# Antibody recognition of the 14K subunit of RNA polymerases I and III

The target is the 14 kDa subunit of DNA-directed RNA polymerases I and III from *Encephalitozoon cuniculi*. The binder is an antibody Fv, numbered sequentially along each chain. All structures and binding effects here are computed, and none has been tested by experiment.

Target sequence: MSKEPRIKILNGQTVQVRKEDHTIMNPLRWCIGKNFTGEKVELVGYTIPHPSDDISNITIQLCDESLQTPPNLLKKLVEGLECMEAIGAKIASEIERSKGGFNK

Starting design: VH: QVQLQQPGAELVQPGTSVRLSCKASGYSFTYYMVHWVKQRPGQGLEWIGEILPLIDLINYNEKFKTKATLTVDKSSSTAYMQLSSLTSEDSAVYYCTRIHPLIGGFYYWGQGTLVTVSA VL: DIQMTQSPASLSASVGETVTITCRASGNIDLQVAWYQQKQGKSPQLLVYNNNDLVDGVPSRFSGSESGTQYSLKINSLQPEDFGSYYCQHSYNGRWTFGSGTKLELK

A model of the two together, with the target as the first chain:
Amino acid sequence: MSKEPRIKILNGQTVQVRKEDHTIMNPLRWCIGKNFTGEKVELVGYTIPHPSDDISNITIQLCDESLQTPPNLLKKLVEGLECMEAIGAKIASEIERSKGGFNK
Amino acid sequence: QVQLQQPGAELVQPGTSVRLSCKASGYSFTYYMVHWVKQRPGQGLEWIGEILPLIDLINYNEKFKTKATLTVDKSSSTAYMQLSSLTSEDSAVYYCTRIHPLIGGFYYWGQGTLVTVSA
Amino acid sequence: DIQMTQSPASLSASVGETVTITCRASGNIDLQVAWYQQKQGKSPQLLVYNNNDLVDGVPSRFSGSESGTQYSLKINSLQPEDFGSYYCQHSYNGRWTFGSGTKLELK
């Protein structure tokens, strides 16, 4: 059983996420980079440095360097995940709206 | 379906403290920032601060940093704001509010709690 | 810090008129400005976000715009339900700041 934390802050810009790959990390990167809410992101990207280790590293640069802190990194991750949840809910709502067409 | 429930009114004495509640429902409480906003009678709106329940991340407007204390109770999905050392300047409506993650503004609002500080 | 000056403080208009409410920033910085309507005895309601994006369900007679340091809310052809108070808001450097408000009254 792994005892390593799922989320690890590597430095002031980069968070390591275990047990995730492109499937979660790419839409998360997209959501964070859209700047829907909160502190403005200048750049966001992720890498999978060692696929065999099942690890992704996401790097987030804020426009304001004075806000570039570990708590704000975690805040941006949470905001990105909220965006993904809201997009899913919106798509589900649009599927419901299209239901009448499928029955015809 | 997102709801933020606040008590309607609190009558309090100067020099005391009061703890205002904001009970959330219809969403995953721990993952969303809760914001607090002050509105004095006939006046505009002031942002007090924010709390992210998941990690207890708190940011205050500097003006309110010694006046307000933000906490959460995750088990009851309730955010709290304690106001200390009450004066007549603290008589106001206090809102809890939440952003919609795709919009970036305060989309969901509680009904507000009217705090009246009277001798 | 960025200051926002909202004007006018109050405005009288008739149904069918077009009005504009303005917030001016103290610096030349890209802001994400939101606009709120508040009717008497009610919570504020978000109308516009990100300067000019309309919240779903808000009538198209509302519009936001930006020019330089000026951010505006325009209401075409006022309806009876449009009277109330209006506030701009921006966020910058992790701070949320509201304008002082505009009370829109029936003439």

The heavy chain lies along a largely helical target surface from Pro71 to Ile87. Heavy-chain Glu50 forms a salt bridge with target Lys75, while heavy-chain Leu102 nestles against target Phe36, Cys83, Ala86 and Ile87. The light chain reaches the target's loops at Asn35 and Asp64. Each step changes the best design so far, the incumbent, and is judged against it.

## Step 1: heavy-chain Tyr32Asp + Pro101His

Both original residues rest on target Glu82, and Tyr32 also hydrogen-bonds to target Glu85. Following these changes, the complex shows greatly impaired predicted binding, with no reliable pose. An aspartate facing glutamates may be repelled, although losing the rigid proline could also matter.

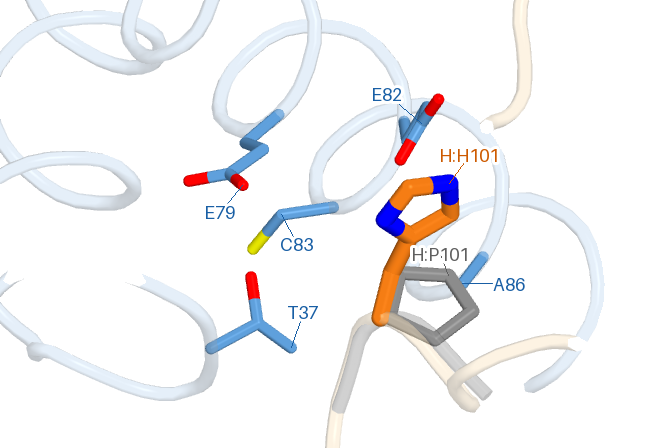
Heavy-chain Pro101His, laid onto the earlier pose near target Glu82 and Ala86, with the old side chain gray, the new one orange and target residues blue. The close-ups each come from a single predicted structure, whose polar contacts are dashed; only those that persist from model to model count as bonds in the text.

## Step 2: heavy-chain Glu50Gln + His100Asn

Glu50 pairs with target Lys75 but also lies near the like-charged target Glu39; His100 grazes target Thr37 and Ala86. Binding-wise, the variant is predicted to be severely impaired, and its placement is uncertain. Neutralizing Glu50 may cost more attraction than it relieves repulsion, but the histidine's share is unknown.

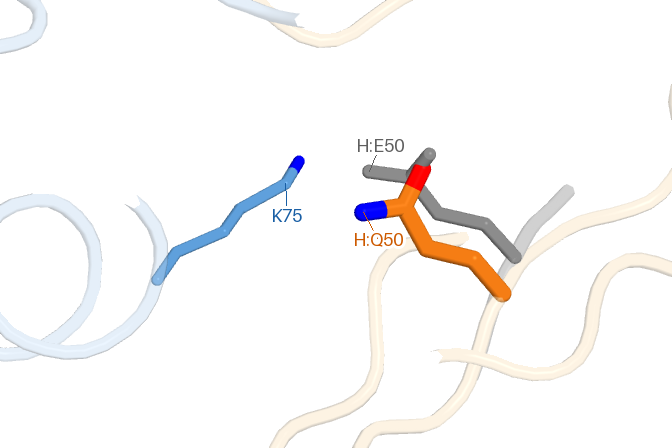
Heavy-chain Glu50Gln beside target Lys75.

## Step 3: heavy-chain Glu50Asp + Leu57Gln

Alongside the Glu50 salt bridge, Leu57 lies against target Pro71 and Lys75. Given these changes, the binder is expected to bind far worse. No dependable pose emerges. Aspartate keeps the charge but may fall short of the lysine, and glutamine makes a hydrophobic contact polar.

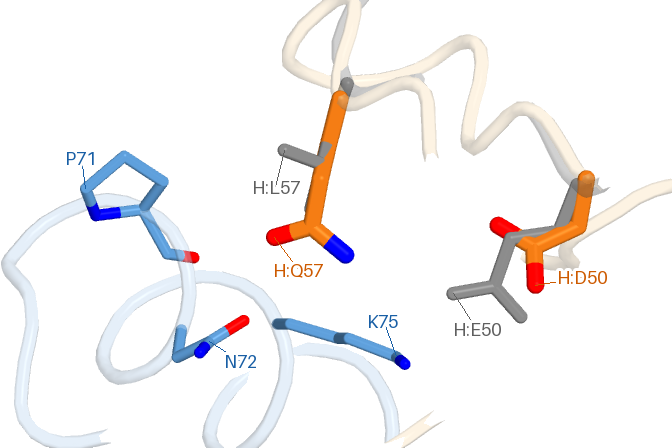
Heavy-chain Glu50Asp + Leu57Gln, laid onto the earlier pose near target Pro71, Asn72 and Lys75.

## Step 4: heavy-chain Leu52Phe + light-chain Gln32Arg

Leu52 touches target Val78, and Gln32 hydrogen-bonds to the backbone of target Asn35. Following these changes, the complex shows improved predicted binding and becomes the incumbent.

Phe52 stays on Val78. Arg32 hydrogen-bonds to the target backbone at Asn35, Phe36 and Gly38, and leans on Thr37 and Lys40. Heavy-chain Glu50 no longer sits near target Glu39, while heavy-chain Leu57 leaves Lys75. Arginine's long, donor-rich side chain plausibly suits exposed loop carbonyls, though the larger ring at 52 may contribute.

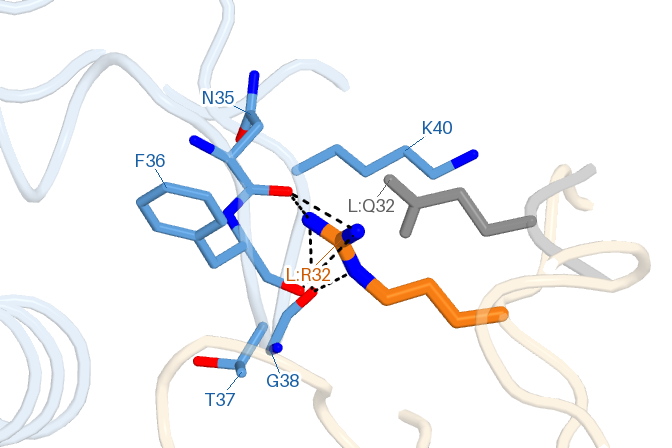
Light-chain Gln32Arg against the target loop from Asn35 to Lys40.

## Step 5: heavy-chain Tyr31Arg + light-chain Ser91His

Tyr31 only brushes target Glu82 and Glu85, and Ser91 has no consistent contact. Binding-wise, the variant is predicted to be improved, and both changes carry forward.

Arg31 rests on Glu82 and forms a salt bridge with Glu85. His91 meets target Gly38 and Glu39, hydrogen-bonding to the latter. Heavy-chain Tyr32 gains a hydrogen bond to Glu82, while light-chain Arg32 slips off target Thr37. Both new side chains complement acidic groups, so either could explain the gain.

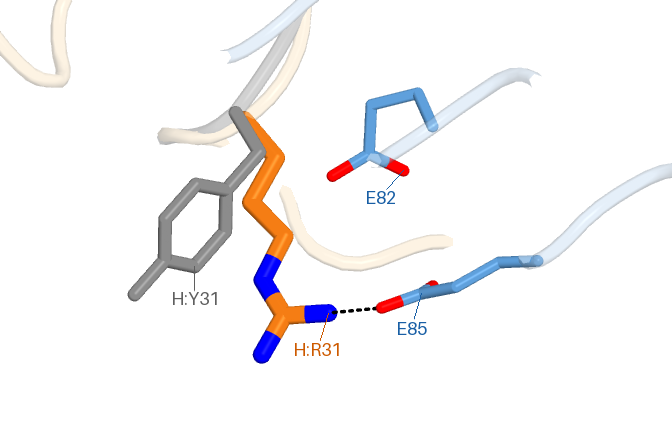
Heavy-chain Tyr31Arg near target Glu82 and Glu85, with the old binder laid onto the new pose.

## Step 6: heavy-chain Met33Trp + light-chain Arg32Ser

Met33 lies against target Lys75; Arg32 bonds to the target backbone at Asn35 and Gly38 and touches Lys40. With these changes, the binder is expected to bind much worse, and it finds no convincing pose. Tryptophan may crowd the lysine, and serine is probably too short to span the loop.

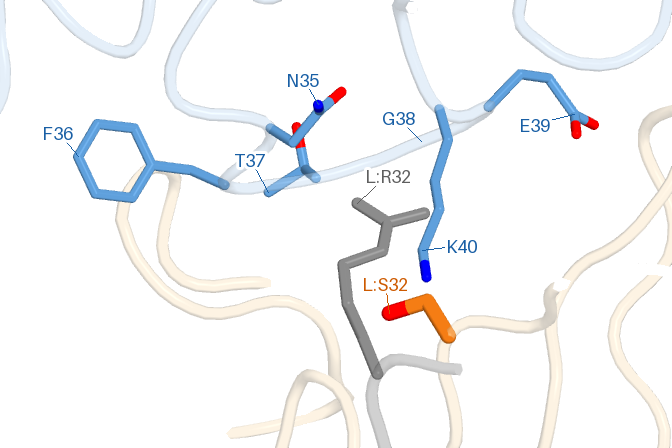
Light-chain Arg32Ser beside target residues Asn35 to Lys40.

## Step 7: heavy-chain Glu50Gln + Ile103Phe

Glu50 holds target Lys75, while Ile103 skims target Phe36 and Thr37. Following these changes, the complex shows impaired predicted binding.

Gln50 and Phe103 make only glancing contact with Lys75 and Phe36, respectively. Light-chain Asp56 gains a salt bridge to target Lys90, but light-chain Asp30 loses its backbone hydrogen bond to target Lys40. The missing charge at 50 is a plausible cause, though it is not isolated.

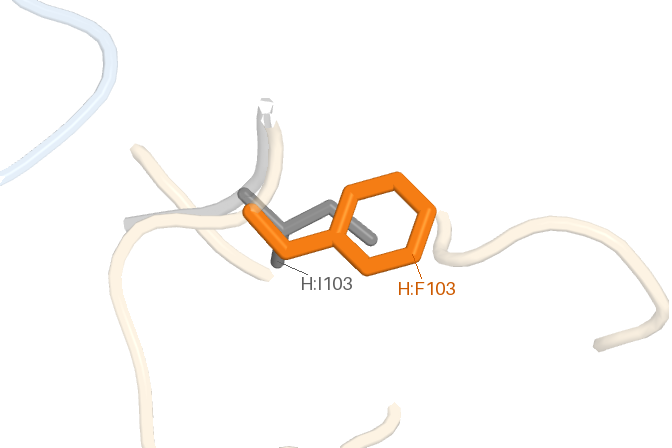
Heavy-chain Ile103Phe, with no target residue close enough to be drawn.

## Step 8: light-chain Arg32Glu + Gly94Tyr

Arg32 grips the target loop at Asn35 and Gly38, and Gly94 makes a backbone hydrogen bond to target Glu39. Binding-wise, the variant is predicted to be greatly impaired, with no credible pose. Glutamate cannot donate hydrogen bonds to carbonyls as arginine does, and tyrosine may be too bulky.

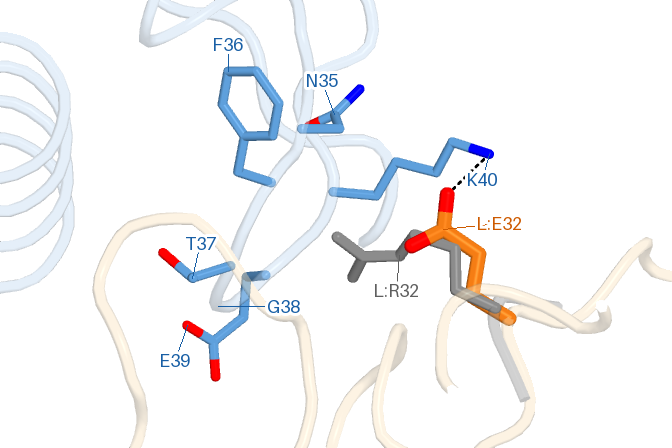
Light-chain Arg32Glu beside target residues Asn35 to Lys40.

## Step 9: heavy-chain Tyr32Arg + light-chain Asp56Thr

Tyr32 both touches and hydrogen-bonds to target Glu82; Asp56 has no lasting contact. If the binder takes these changes, it is expected to bind far worse.

Arg32 nevertheless forms a salt bridge with Glu82, Thr56 stays unengaged, and the bond from light-chain Asp30 to target Lys40 disappears. These contacts do not readily explain so large a drop.

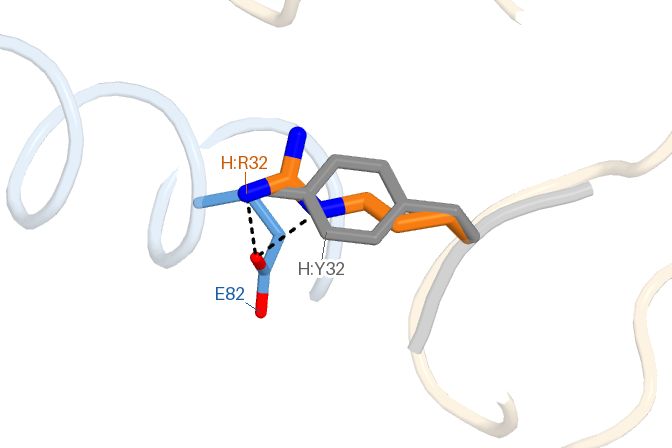
Heavy-chain Tyr32Arg beside target Glu82.

## Step 10: heavy-chain Ile55Asn + light-chain Gly94Gln

Ile55 rests on target Leu74, and Gly94 bonds through its backbone to target Glu39. Following these changes, the complex shows essentially unchanged predicted binding, so the incumbent stays.

Gln94 keeps that bond, lies against target Glu39 and Leu67, and hydrogen-bonds to Asn72. Asn55 merely grazes target Pro71 and Leu74. The heavy-chain Glu50 salt bridge and light-chain Asp30 hydrogen bond are lost, so gains and losses may cancel.

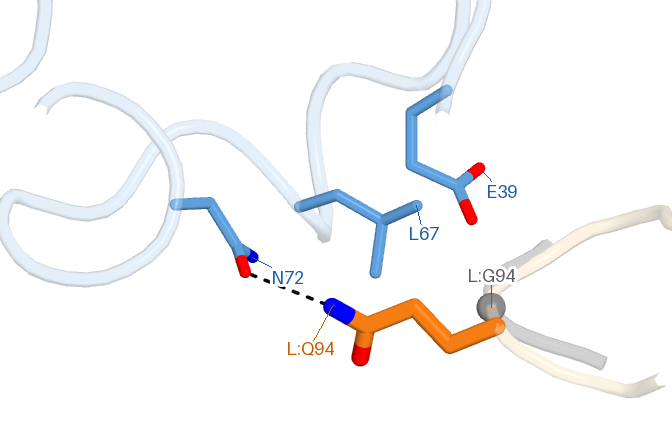
Light-chain Gly94Gln near target Glu39, Leu67 and Asn72.

## Step 11: heavy-chain Leu102Phe

Leu102 sits among target Phe36, Cys83, Ala86 and Ile87. Binding-wise, the variant is predicted to be severely impaired and cannot be placed reliably. This single change preserves hydrophobicity, which suggests that the pocket selects for size and shape.

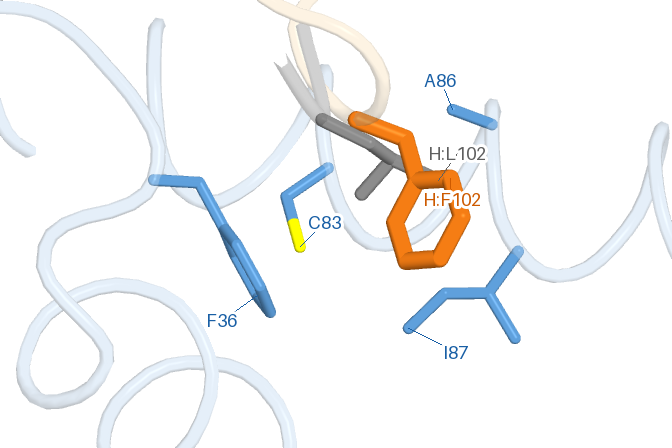
Heavy-chain Leu102Phe among target Phe36, Cys83, Ala86 and Ile87.

## Step 12: heavy-chain Met33Ser

Met33 lies against target Lys75. Given serine instead, the binder is expected to bind better, and this variant becomes the incumbent.

Ser33 hydrogen-bonds to Lys75, and light-chain Asn93 settles against target Asp64. A small hydroxyl-bearing side chain probably gives the lysine's charged tip both room and a polar partner.

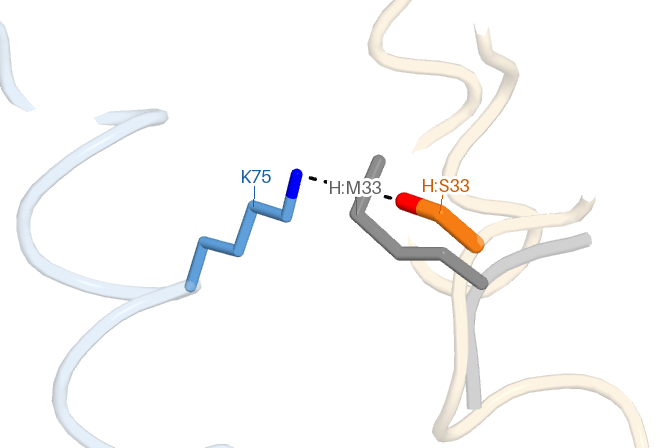
Heavy-chain Met33Ser beside target Lys75.

## Step 13: heavy-chain Phe52Leu + light-chain Gly94His

Phe52 now covers target Lys75 and Val78, and Gly94 retains its backbone bond to target Glu39. Following these changes, the complex shows greatly impaired predicted binding.

His94 keeps that bond and reaches target Leu67 and Asn72. Leu52 touches only Lys75, leaving Val78 to heavy-chain Leu54. Nearby contacts shift, and heavy-chain Ser33 loses its hydrogen bond to Lys75. Since glutamine at 94 made similar contacts in a tolerated pair, suspicion falls on the lost phenylalanine, without excluding the histidine.

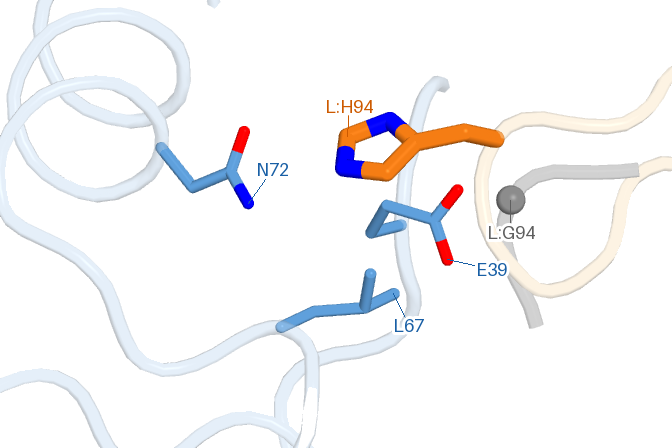
Light-chain Gly94His near target Glu39, Leu67 and Asn72.

## Step 14: light-chain His91Tyr

His91 meets target Gly38 and Glu39 and hydrogen-bonds to the glutamate. Binding-wise, the variant is predicted to be impaired. Tyr91 makes the same contacts, so these do not explain the loss; the smaller ring may simply fit better.

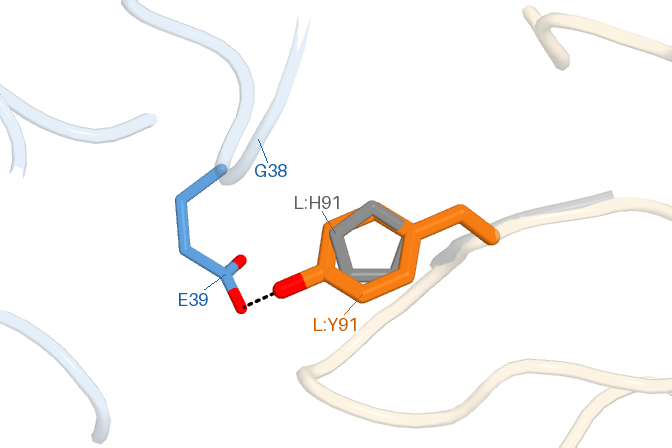
Light-chain His91Tyr beside target Gly38 and Glu39.

## Step 15: heavy-chain Ser33Tyr + Gly104Tyr

Ser33 hydrogen-bonds to target Lys75, and Gly104 pairs backbone to backbone with target Phe36. With these changes, the binder is expected to bind far worse, and no trustworthy pose results. Either ring could obstruct a close approach.

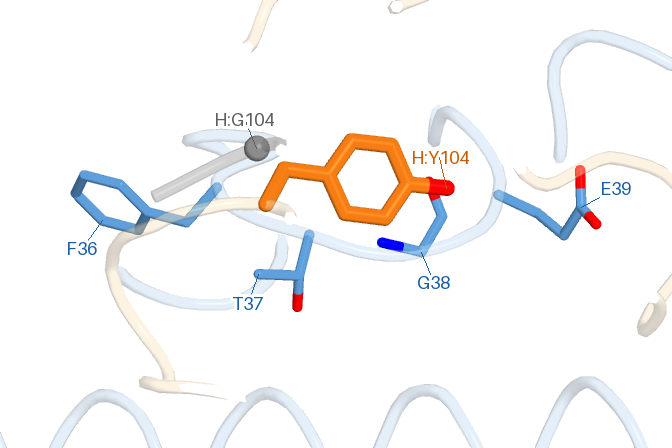
Heavy-chain Gly104Tyr beside target residues Phe36 to Glu39.

## Step 16: heavy-chain Leu102Trp + light-chain Arg32Asn

Leu102 fills the hydrophobic pocket by target Phe36, while Arg32 holds the adjoining loop. Following these changes, the complex shows severely impaired predicted binding.

Trp102 still touches target Phe36, Ala86 and Ile87, but trades Cys83 for Lys90, and Asn32 has no steady contact. Heavy-chain Gly104 and light-chain Asp30 lose their backbone bonds, and heavy-chain Pro101 leaves target Glu82. The indole may sit too shallowly, while asparagine probably lacks the reach.

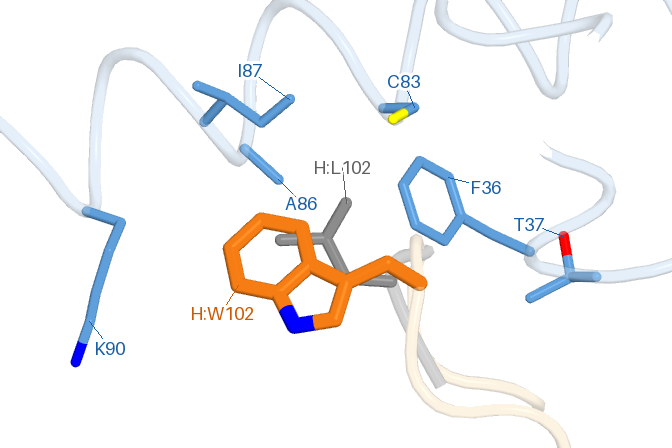
Heavy-chain Leu102Trp near target Phe36, Cys83, Ala86, Ile87 and Lys90.

## The resulting design

The best design comes from step 12 and carries heavy-chain Tyr31Arg + Met33Ser + Leu52Phe with light-chain Gln32Arg + Ser91His. Its interface is modeled with confidence, and its predicted binding is far better than the starting design's.

Final design: VH: QVQLQQPGAELVQPGTSVRLSCKASGYSFTRYSVHWVKQRPGQGLEWIGEIFPLIDLINYNEKFKTKATLTVDKSSSTAYMQLSSLTSEDSAVYYCTRIHPLIGGFYYWGQGTLVTVSA VL: DIQMTQSPASLSASVGETVTITCRASGNIDLRVAWYQQKQGKSPQLLVYNNNDLVDGVPSRFSGSESGTQYSLKINSLQPEDFGSYYCQHHYNGRWTFGSGTKLELK

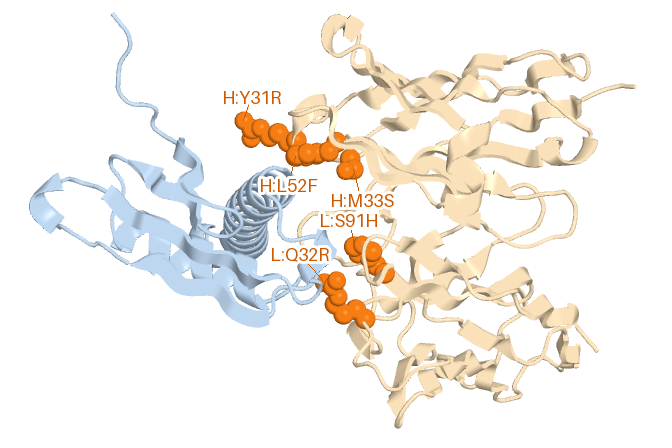
The final complex, with the target pale blue, the binder pale orange and side chains that differ from the start as orange spheres.

## What this target wants

On the heavy chain, the predictions favor leucine at 102 in the pocket by target Phe36, with glycine at 104 against the loop backbone. Target Lys75 and Val78 suit a small polar Ser33, an acidic Glu50 and an aromatic Phe52. Target Glu82 and Glu85 suit Arg31, with Tyr32 and Pro101 retained.

On the light chain, the predictions favor a long hydrogen-bond donor, Arg32, along the target's Asn35 to Lys40 loop, and a compact His91 at target Glu39.

Single changes support heavy-chain Ser33 and Leu102 and light-chain His91; the other preferences rest on paired changes. The predictions argue against large rings at heavy-chain 33, 102 and 104, against shortening or neutralizing heavy-chain Glu50, and against replacing light-chain Arg32 with a short or acidic residue. An added contact, even a salt bridge, does not by itself ensure better predicted binding.